# A nanobody against a Flavobacteriales 2Fe-2S ferredoxin domain

The target, a 2Fe-2S ferredoxin-type domain-containing protein from Flavobacteriales: MSDTKTTLTILVDEETHVIEMKPKQSVLEAALKNEIDAPYSCQGGVCSTCIARITEGKATMANNQILTDGEIAEGLILTCQAHPTTPTISIDYDDV

The starting binder, a nanobody: QVQLQESGGGLVQAGGSLRLSCAVSGSLSSFWALGWYRQAPGKQREFVASIEKRGLTLYRDSVKGRFTISRDNAKNTVYLQMNSLKPEDTAVYYCNAVDYSSDYGRGVDHYWGQGTQVTVSS

The site is mostly loops, mixing hydrophobic residues (Pro39, Ile51, Ile66, Leu76, Val96) with the hydroxyls of Ser48 and Thr49 and several aspartates. The binder meets it with all three CDRs and some framework. Numbering is sequential along each chain, without an antibody scheme.

All structures and binding outcomes here are computed, not measured. Each mutant is made from, and compared with, the best design so far: the reference.

## 1. Binder positions 58, 100 and 102

For the Leu58→Asn, Tyr100→Asn, Ser102→Phe mutant, predicted binding strength shrinks sharply, and no reliable pose emerges. In the reference, Leu58 packs against target Ile51 and Ile66, Tyr100 covers target Val12, Asp37 and Pro39, and Ser102 hydrogen-bonds to target Asp13. Small amides probably replace that packing poorly, and phenylalanine has no hydroxyl to offer.

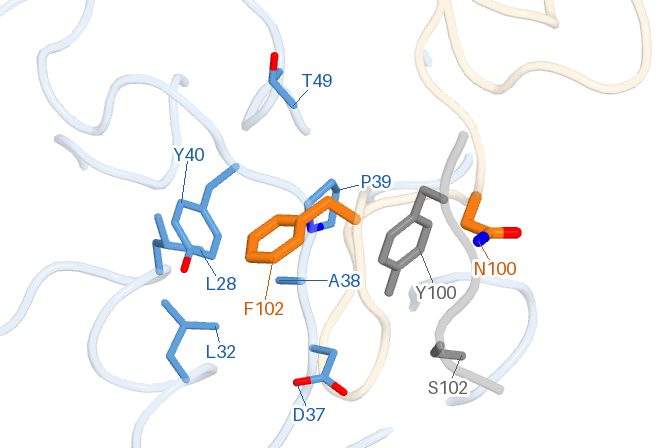
Ser102→Phe and Tyr100→Asn laid onto the reference pose near target Asp37, Pro39 and Tyr40, with old side chains gray, new ones orange and target residues blue. Dashes in these pictures mark polar contacts in a single prediction; the discussion ignores those that don't recur across predictions.

## 2. Binder positions 54 and 101

With Arg54→Tyr and Ser101→Thr, the binder's modelled hold is weaker. Tyr54 keeps the backbone hydrogen bond to target Val96 and adds packing there and on Asp94, while position 101 loses only a glancing contact. Elsewhere, binder Trp32 gains contacts, but Phe47 and Ser50 let go of target Ser48, which may be the cost.

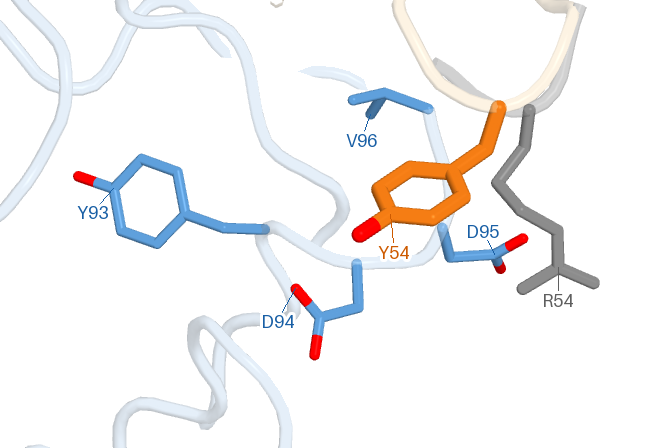
Arg54→Tyr beside target Tyr93, Asp94, Asp95 and Val96.

## 3. Binder positions 58 and 107

Leu58→Thr with Gly107→Pro strongly disfavors predicted binding, leaving the placement uncertain. Threonine is shorter and more polar than the leucine lying against target Ile51 and Ile66. Gly107 only grazes target Asp37, but proline could restrict CDR3, so either substitution may be responsible.

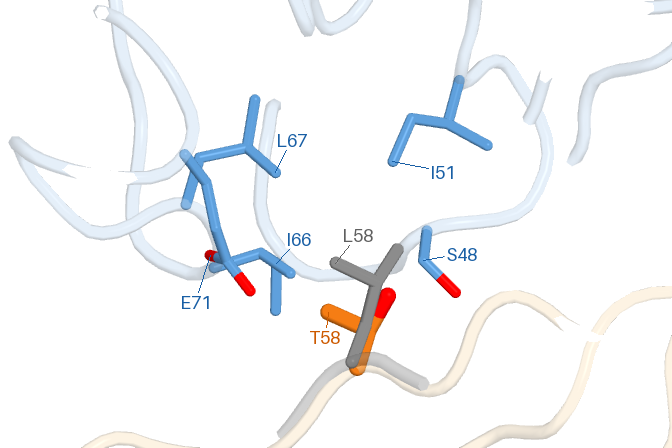
Leu58→Thr among target Ser48, Ile51, Ile66 and Leu67.

## 4. Binder positions 56 and 107

Leu56→Trp and Gly107→Asp send predicted binding steeply downward, again without a trustworthy pose. Tryptophan may be too large for leucine's place against target Leu76 and Val96, and Asp107 would bring like charge toward target Asp37.

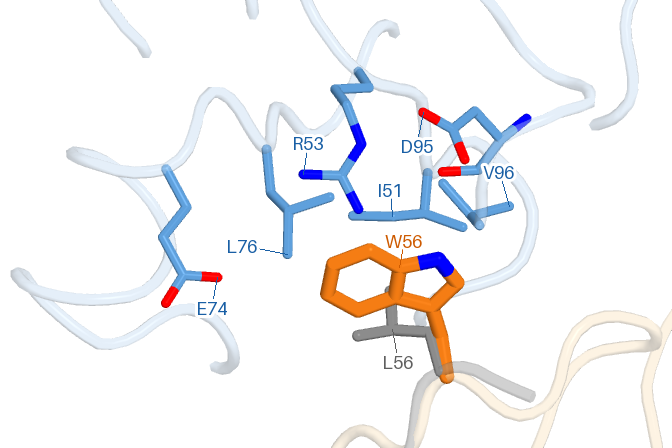
Leu56→Trp laid onto the reference pose near target Ile51, Leu76 and Val96.

## 5. Binder positions 50, 56 and 100

For Ser50→Leu, Leu56→Phe and Tyr100→Phe together, computed binding strength falls a long way. Leucine cannot make Ser50's hydrogen bond to target Ser48, position 56 grows bulkier, and position 100 loses its hydroxyl near target Asp37. With no dependable model of the complex, these remain suspects only.

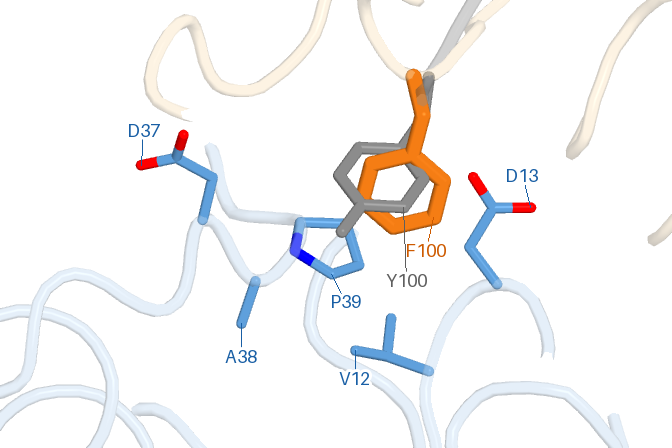
Tyr100→Phe laid onto the reference pose near target Val12, Asp37 and Pro39.

## 6. Binder positions 32, 56 and 101

In the Trp32→Ile, Leu56→Met, Ser101→Gly mutant, the predicted hold is much weaker. Trp32 packs against target Pro39 and Tyr93, whereas isoleucine hardly reaches Pro39. Met56 preserves leucine's contacts and position 101 stays marginal, so I suspect position 32. Binder Lys53 also loses its salt bridge to target Asp94.

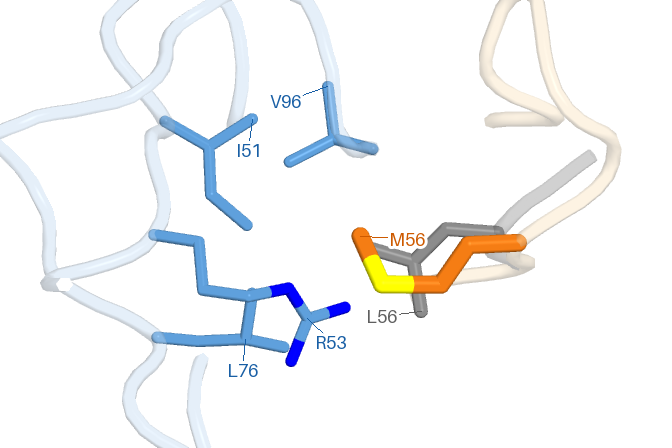
Leu56→Met near target Ile51, Leu76 and Val96.

## 7. Binder positions 32 and 52

Trp32→Arg with Glu52→Phe favors predicted binding. Arg32 still lies against target Pro39 and now hydrogen-bonds to the backbone of target Thr49, Ile51 and Tyr93; a long side chain tipped with donors is well suited to reaching carbonyls. Phe52 trades glutamate's hydrogen bond to target Ser48 for packing, keeps Ile51 and Val96, and removes a charge from hydrophobic surroundings.

Binder Tyr100 shifts from target Asp37 to a hydrogen bond with Asp94, and Lys53 loses its salt bridge. Both substitutions enter the reference, their contributions unseparated.

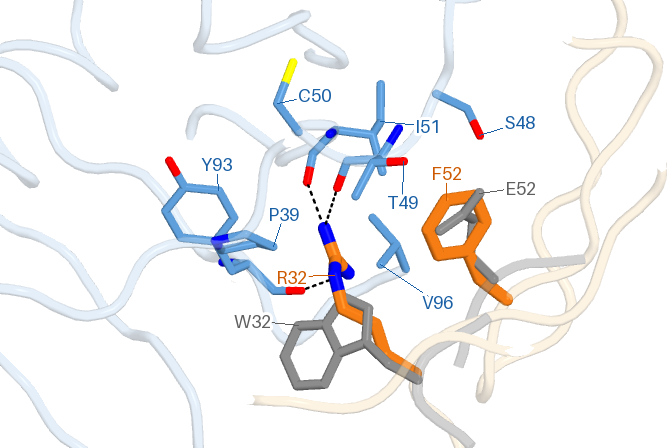
Trp32→Arg and Glu52→Phe among target Pro39, Ser48, Thr49, Ile51, Tyr93 and Val96.

## 8. Binder positions 32 and 53

With Arg32→Tyr and Lys53→Arg, the predicted direction is downward. Tyr32 retains target Pro39 and the bond to the Ile51 backbone, but not those to Thr49 and Tyr93, and binder Tyr100 releases target Asp94. Position 53 only brushes target Val96 either way, so the lost hydrogen bonds seem the likelier cause.

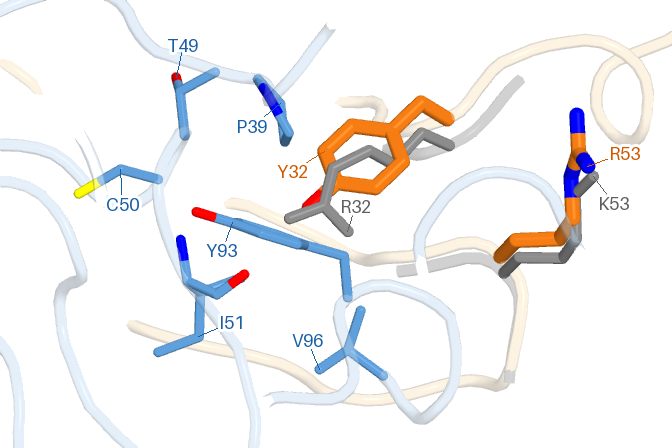
Arg32→Tyr and Lys53→Arg with target Pro39, Thr49, Ile51, Tyr93 and Val96.

## 9. Binder positions 50, 56 and 104

For the Ser50→Asp, Leu56→Phe, Tyr104→Phe mutant, expected binding strength drops greatly. Asp50 still hydrogen-bonds to target Ser48 and Phe56 adds contact with target Glu71, while Phe104 leaves target Glu35. Binder Phe52 and Leu58 both come off Ser48, suggesting that added charge or bulk unsettles CDR2.

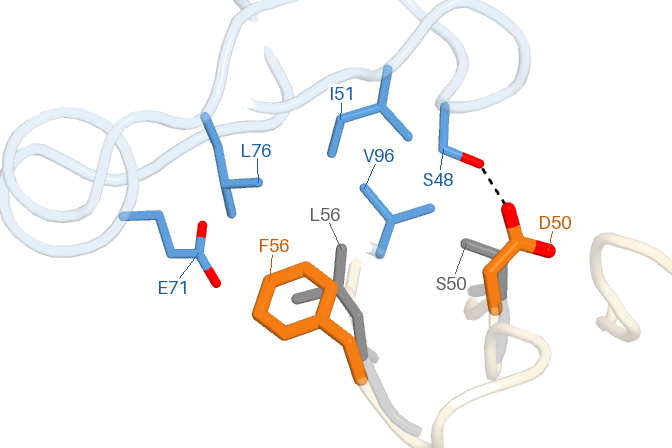
Leu56→Phe and Ser50→Asp near target Ser48, Glu71, Leu76 and Val96.

## 10. Binder positions 54 and 58

With Arg54→Ser and Leu58→Gly, the modelled hold is looser. In this reference Arg54 forms a salt bridge with target Asp95; serine gives that up, though it still bonds to the Val96 backbone. Leu58 packs against target Ser48, Ile51, Ile66 and Leu67, whereas glycine scarcely reaches Ile66, presumably leaving a hydrophobic patch uncovered.

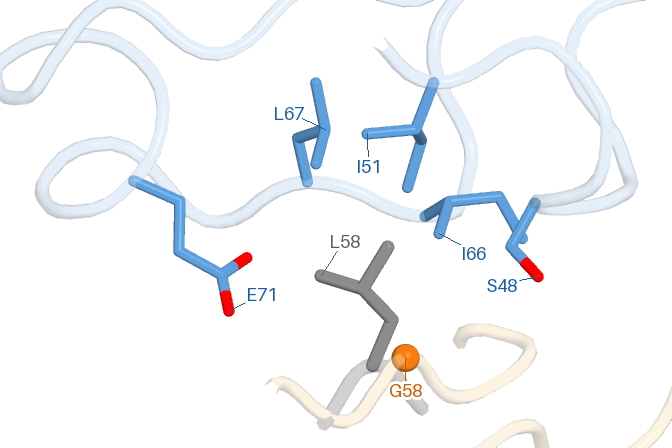
Leu58→Gly among target Ser48, Ile51, Ile66 and Leu67.

## 11. Binder positions 52, 102 and 104

Phe52→Asp, Ser102→Lys and Tyr104→Ser together heavily disfavor predicted binding. Asp52 keeps target Val96 but loses Ser48 and Ile51, and binder Arg54 loses its backbone bond to Val96. Position 102 makes no lasting contact before or after, and Ser104 leaves target Glu35. A short carboxylate in the ring's hydrophobic seat is the plausible problem.

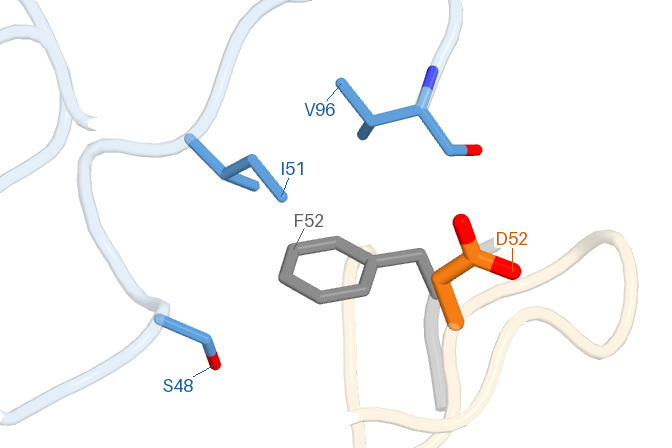
Phe52→Asp beside target Ser48, Ile51 and Val96.

## 12. Binder positions 32, 50 and 104

Arg32→Val, Ser50→Leu and Tyr104→Asn move predicted binding far downward. Val32 makes none of arginine's contacts, Leu50 touches target Ser48 without a hydrogen bond, and Asn104 leaves target Glu35. Binder Phe47 also parts from target Cys47 and Ile66. New packing elsewhere apparently cannot make up for this.

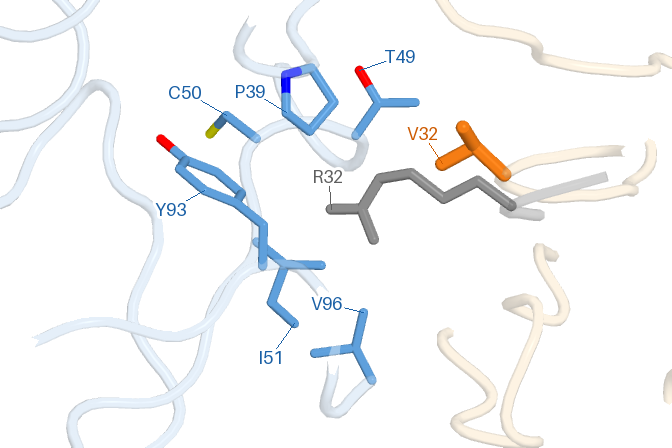
Arg32→Val near target Pro39, Thr49, Ile51 and Tyr93.

## 13. Binder positions 104 and 106

For the Tyr104→Pro, Arg106→Lys mutant, predicted binding strength grows. Pro104 gives up packing on target Glu35, and Lys106 skims target Asp37 and Tyr40 just as arginine does. A backbone hydrogen bond to Asp37 passes from binder Gly107 to Gly105. The contacts do not explain the gain, though proline might steady the loop. Both substitutions are carried forward.

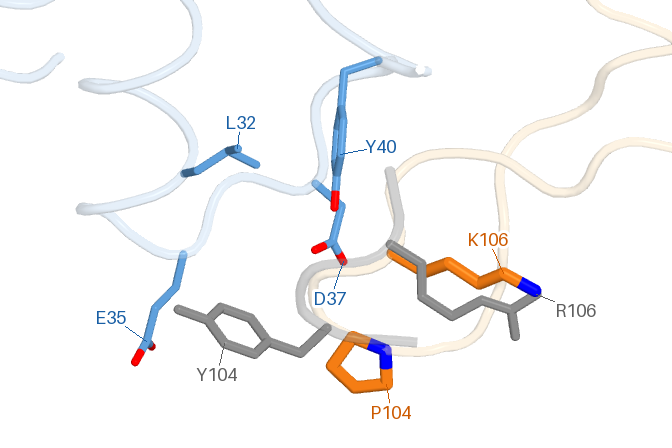
Tyr104→Pro and Arg106→Lys near target Glu35, Asp37 and Tyr40.

## 14. Binder positions 54, 55 and 56

In the Arg54→Ile, Gly55→Leu, Leu56→Tyr mutant, the computed hold is far weaker. Ile54 keeps the backbone bond to target Val96 but loses the Asp95 salt bridge, and Leu55 finds no stable partner. Tyr56 gains a hydrogen bond to target Glu74 while leaving Val96. Replacing glycine may also strain this CDR2 turn.

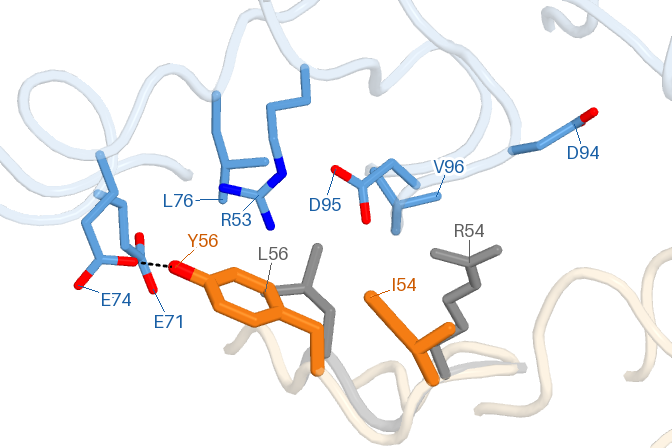
Leu56→Tyr and Arg54→Ile near target Glu74, Leu76, Asp95 and Val96.

## 15. Binder positions 32, 52 and 107

Arg32→Leu, Phe52→Ile and Gly107→Gln weigh heavily against predicted binding. Leucine at 32 makes no hydrogen bonds and only grazes target Pro39. Ile52 holds target Ile51 and Val96 but not Ser48. Gln107 adds packing on target Leu32, Asp37 and Tyr40, which seemingly cannot offset the loss of arginine's bonds.

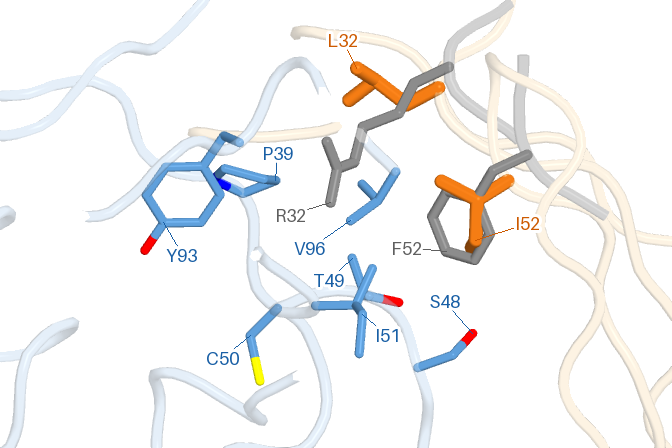
Arg32→Leu and Phe52→Ile among target Pro39, Ser48, Thr49, Ile51 and Val96.

## 16. Binder positions 33, 98 and 105

With Ala33→Phe, Val98→Gln and Gly105→Asn, predicted binding moves upward. Where valine makes no consistent contact, the longer, polar Gln98 packs against target Thr49 and hydrogen-bonds to it. Phe33 comes just within reach of target Ser48 and Thr49, and binder Tyr100 gains a bond to the target Tyr93 backbone. Asn105 loses glycine's backbone bond to target Asp37. Engaging Thr49 is an attractive explanation, but the substitutions are tested, and join the reference, only together.

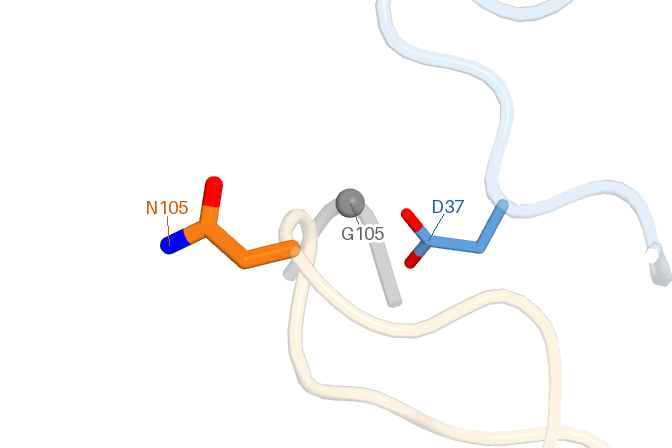
Gly105→Asn beside target Asp37.

## 17. Binder positions 52 and 54

For the Phe52→Leu, Arg54→Ala mutant, predicted binding strength persists at about the same level. Leu52 keeps target Ile51 and Val96 but not Ser48. Ala54 loses the salt bridge to target Asp95, yet keeps its backbone bond to Val96, and binder Gly55 adds another. Binder Tyr100 loses its bonds to target Tyr93 and Asp94. Neither the ring nor the salt bridge looks indispensable, but the reference stays.

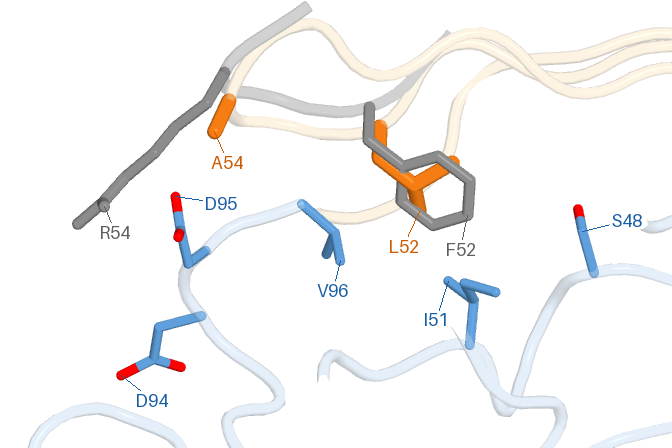
Arg54→Ala and Phe52→Leu near target Ser48, Ile51, Asp95 and Val96.

## What this target wants

The best design overall is mutant 16: QVQLQESGGGLVQAGGSLRLSCAVSGSLSSFRFLGWYRQAPGKQREFVASIFKRGLTLYRDSVKGRFTISRDNAKNTVYLQMNSLKPEDTAVYYCNAQDYSSDPNKGVDHYWGQGTQVTVSS

It carries Trp32→Arg, Ala33→Phe, Glu52→Phe, Val98→Gln, Tyr104→Pro, Gly105→Asn and Arg106→Lys. Its interface is modelled with confidence, and it is predicted to bind far better than the start.

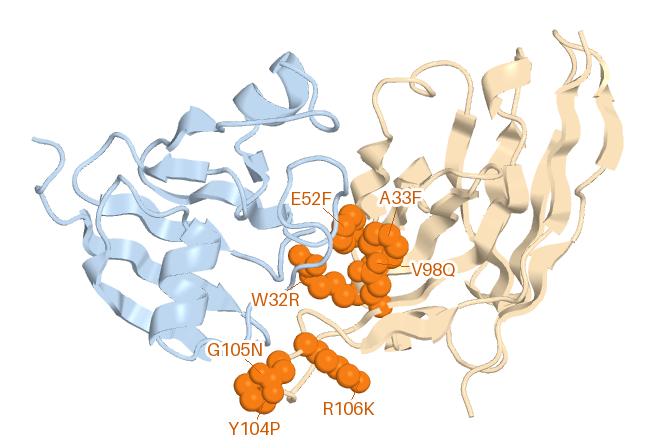
The whole final complex, target pale blue and binder pale orange, with side chains that differ from the start as orange spheres.

The predictions favor a long hydrogen-bond donor, arginine, at binder position 32 to reach the target backbone at Thr49, Ile51 and Tyr93. They favor a hydrophobic CDR2 face: phenylalanine or perhaps leucine at 52 against target Ile51 and Val96, Leu56 against target Leu76 and Val96, and Leu58 against target Ile51 and Ile66. At 54, the backbone bond to target Val96 seems more important than the charge, though it does not suffice alone.

The favored design also pairs small, neutral Ser50 with target Ser48, Gln98 with target Thr49, and Tyr100 with target Pro39, Tyr93 and Asp94. Framework Phe47, Asp61 and Lys64 contact the target too, but are never varied.

The predictions argue against aliphatic residues at binder position 32, aspartate or leucine at 50, aspartate at 52, aromatics at 56, small or polar residues at 58, and replacing Gly107. Every mutant changes several positions, so each of these preferences is an inference from combinations.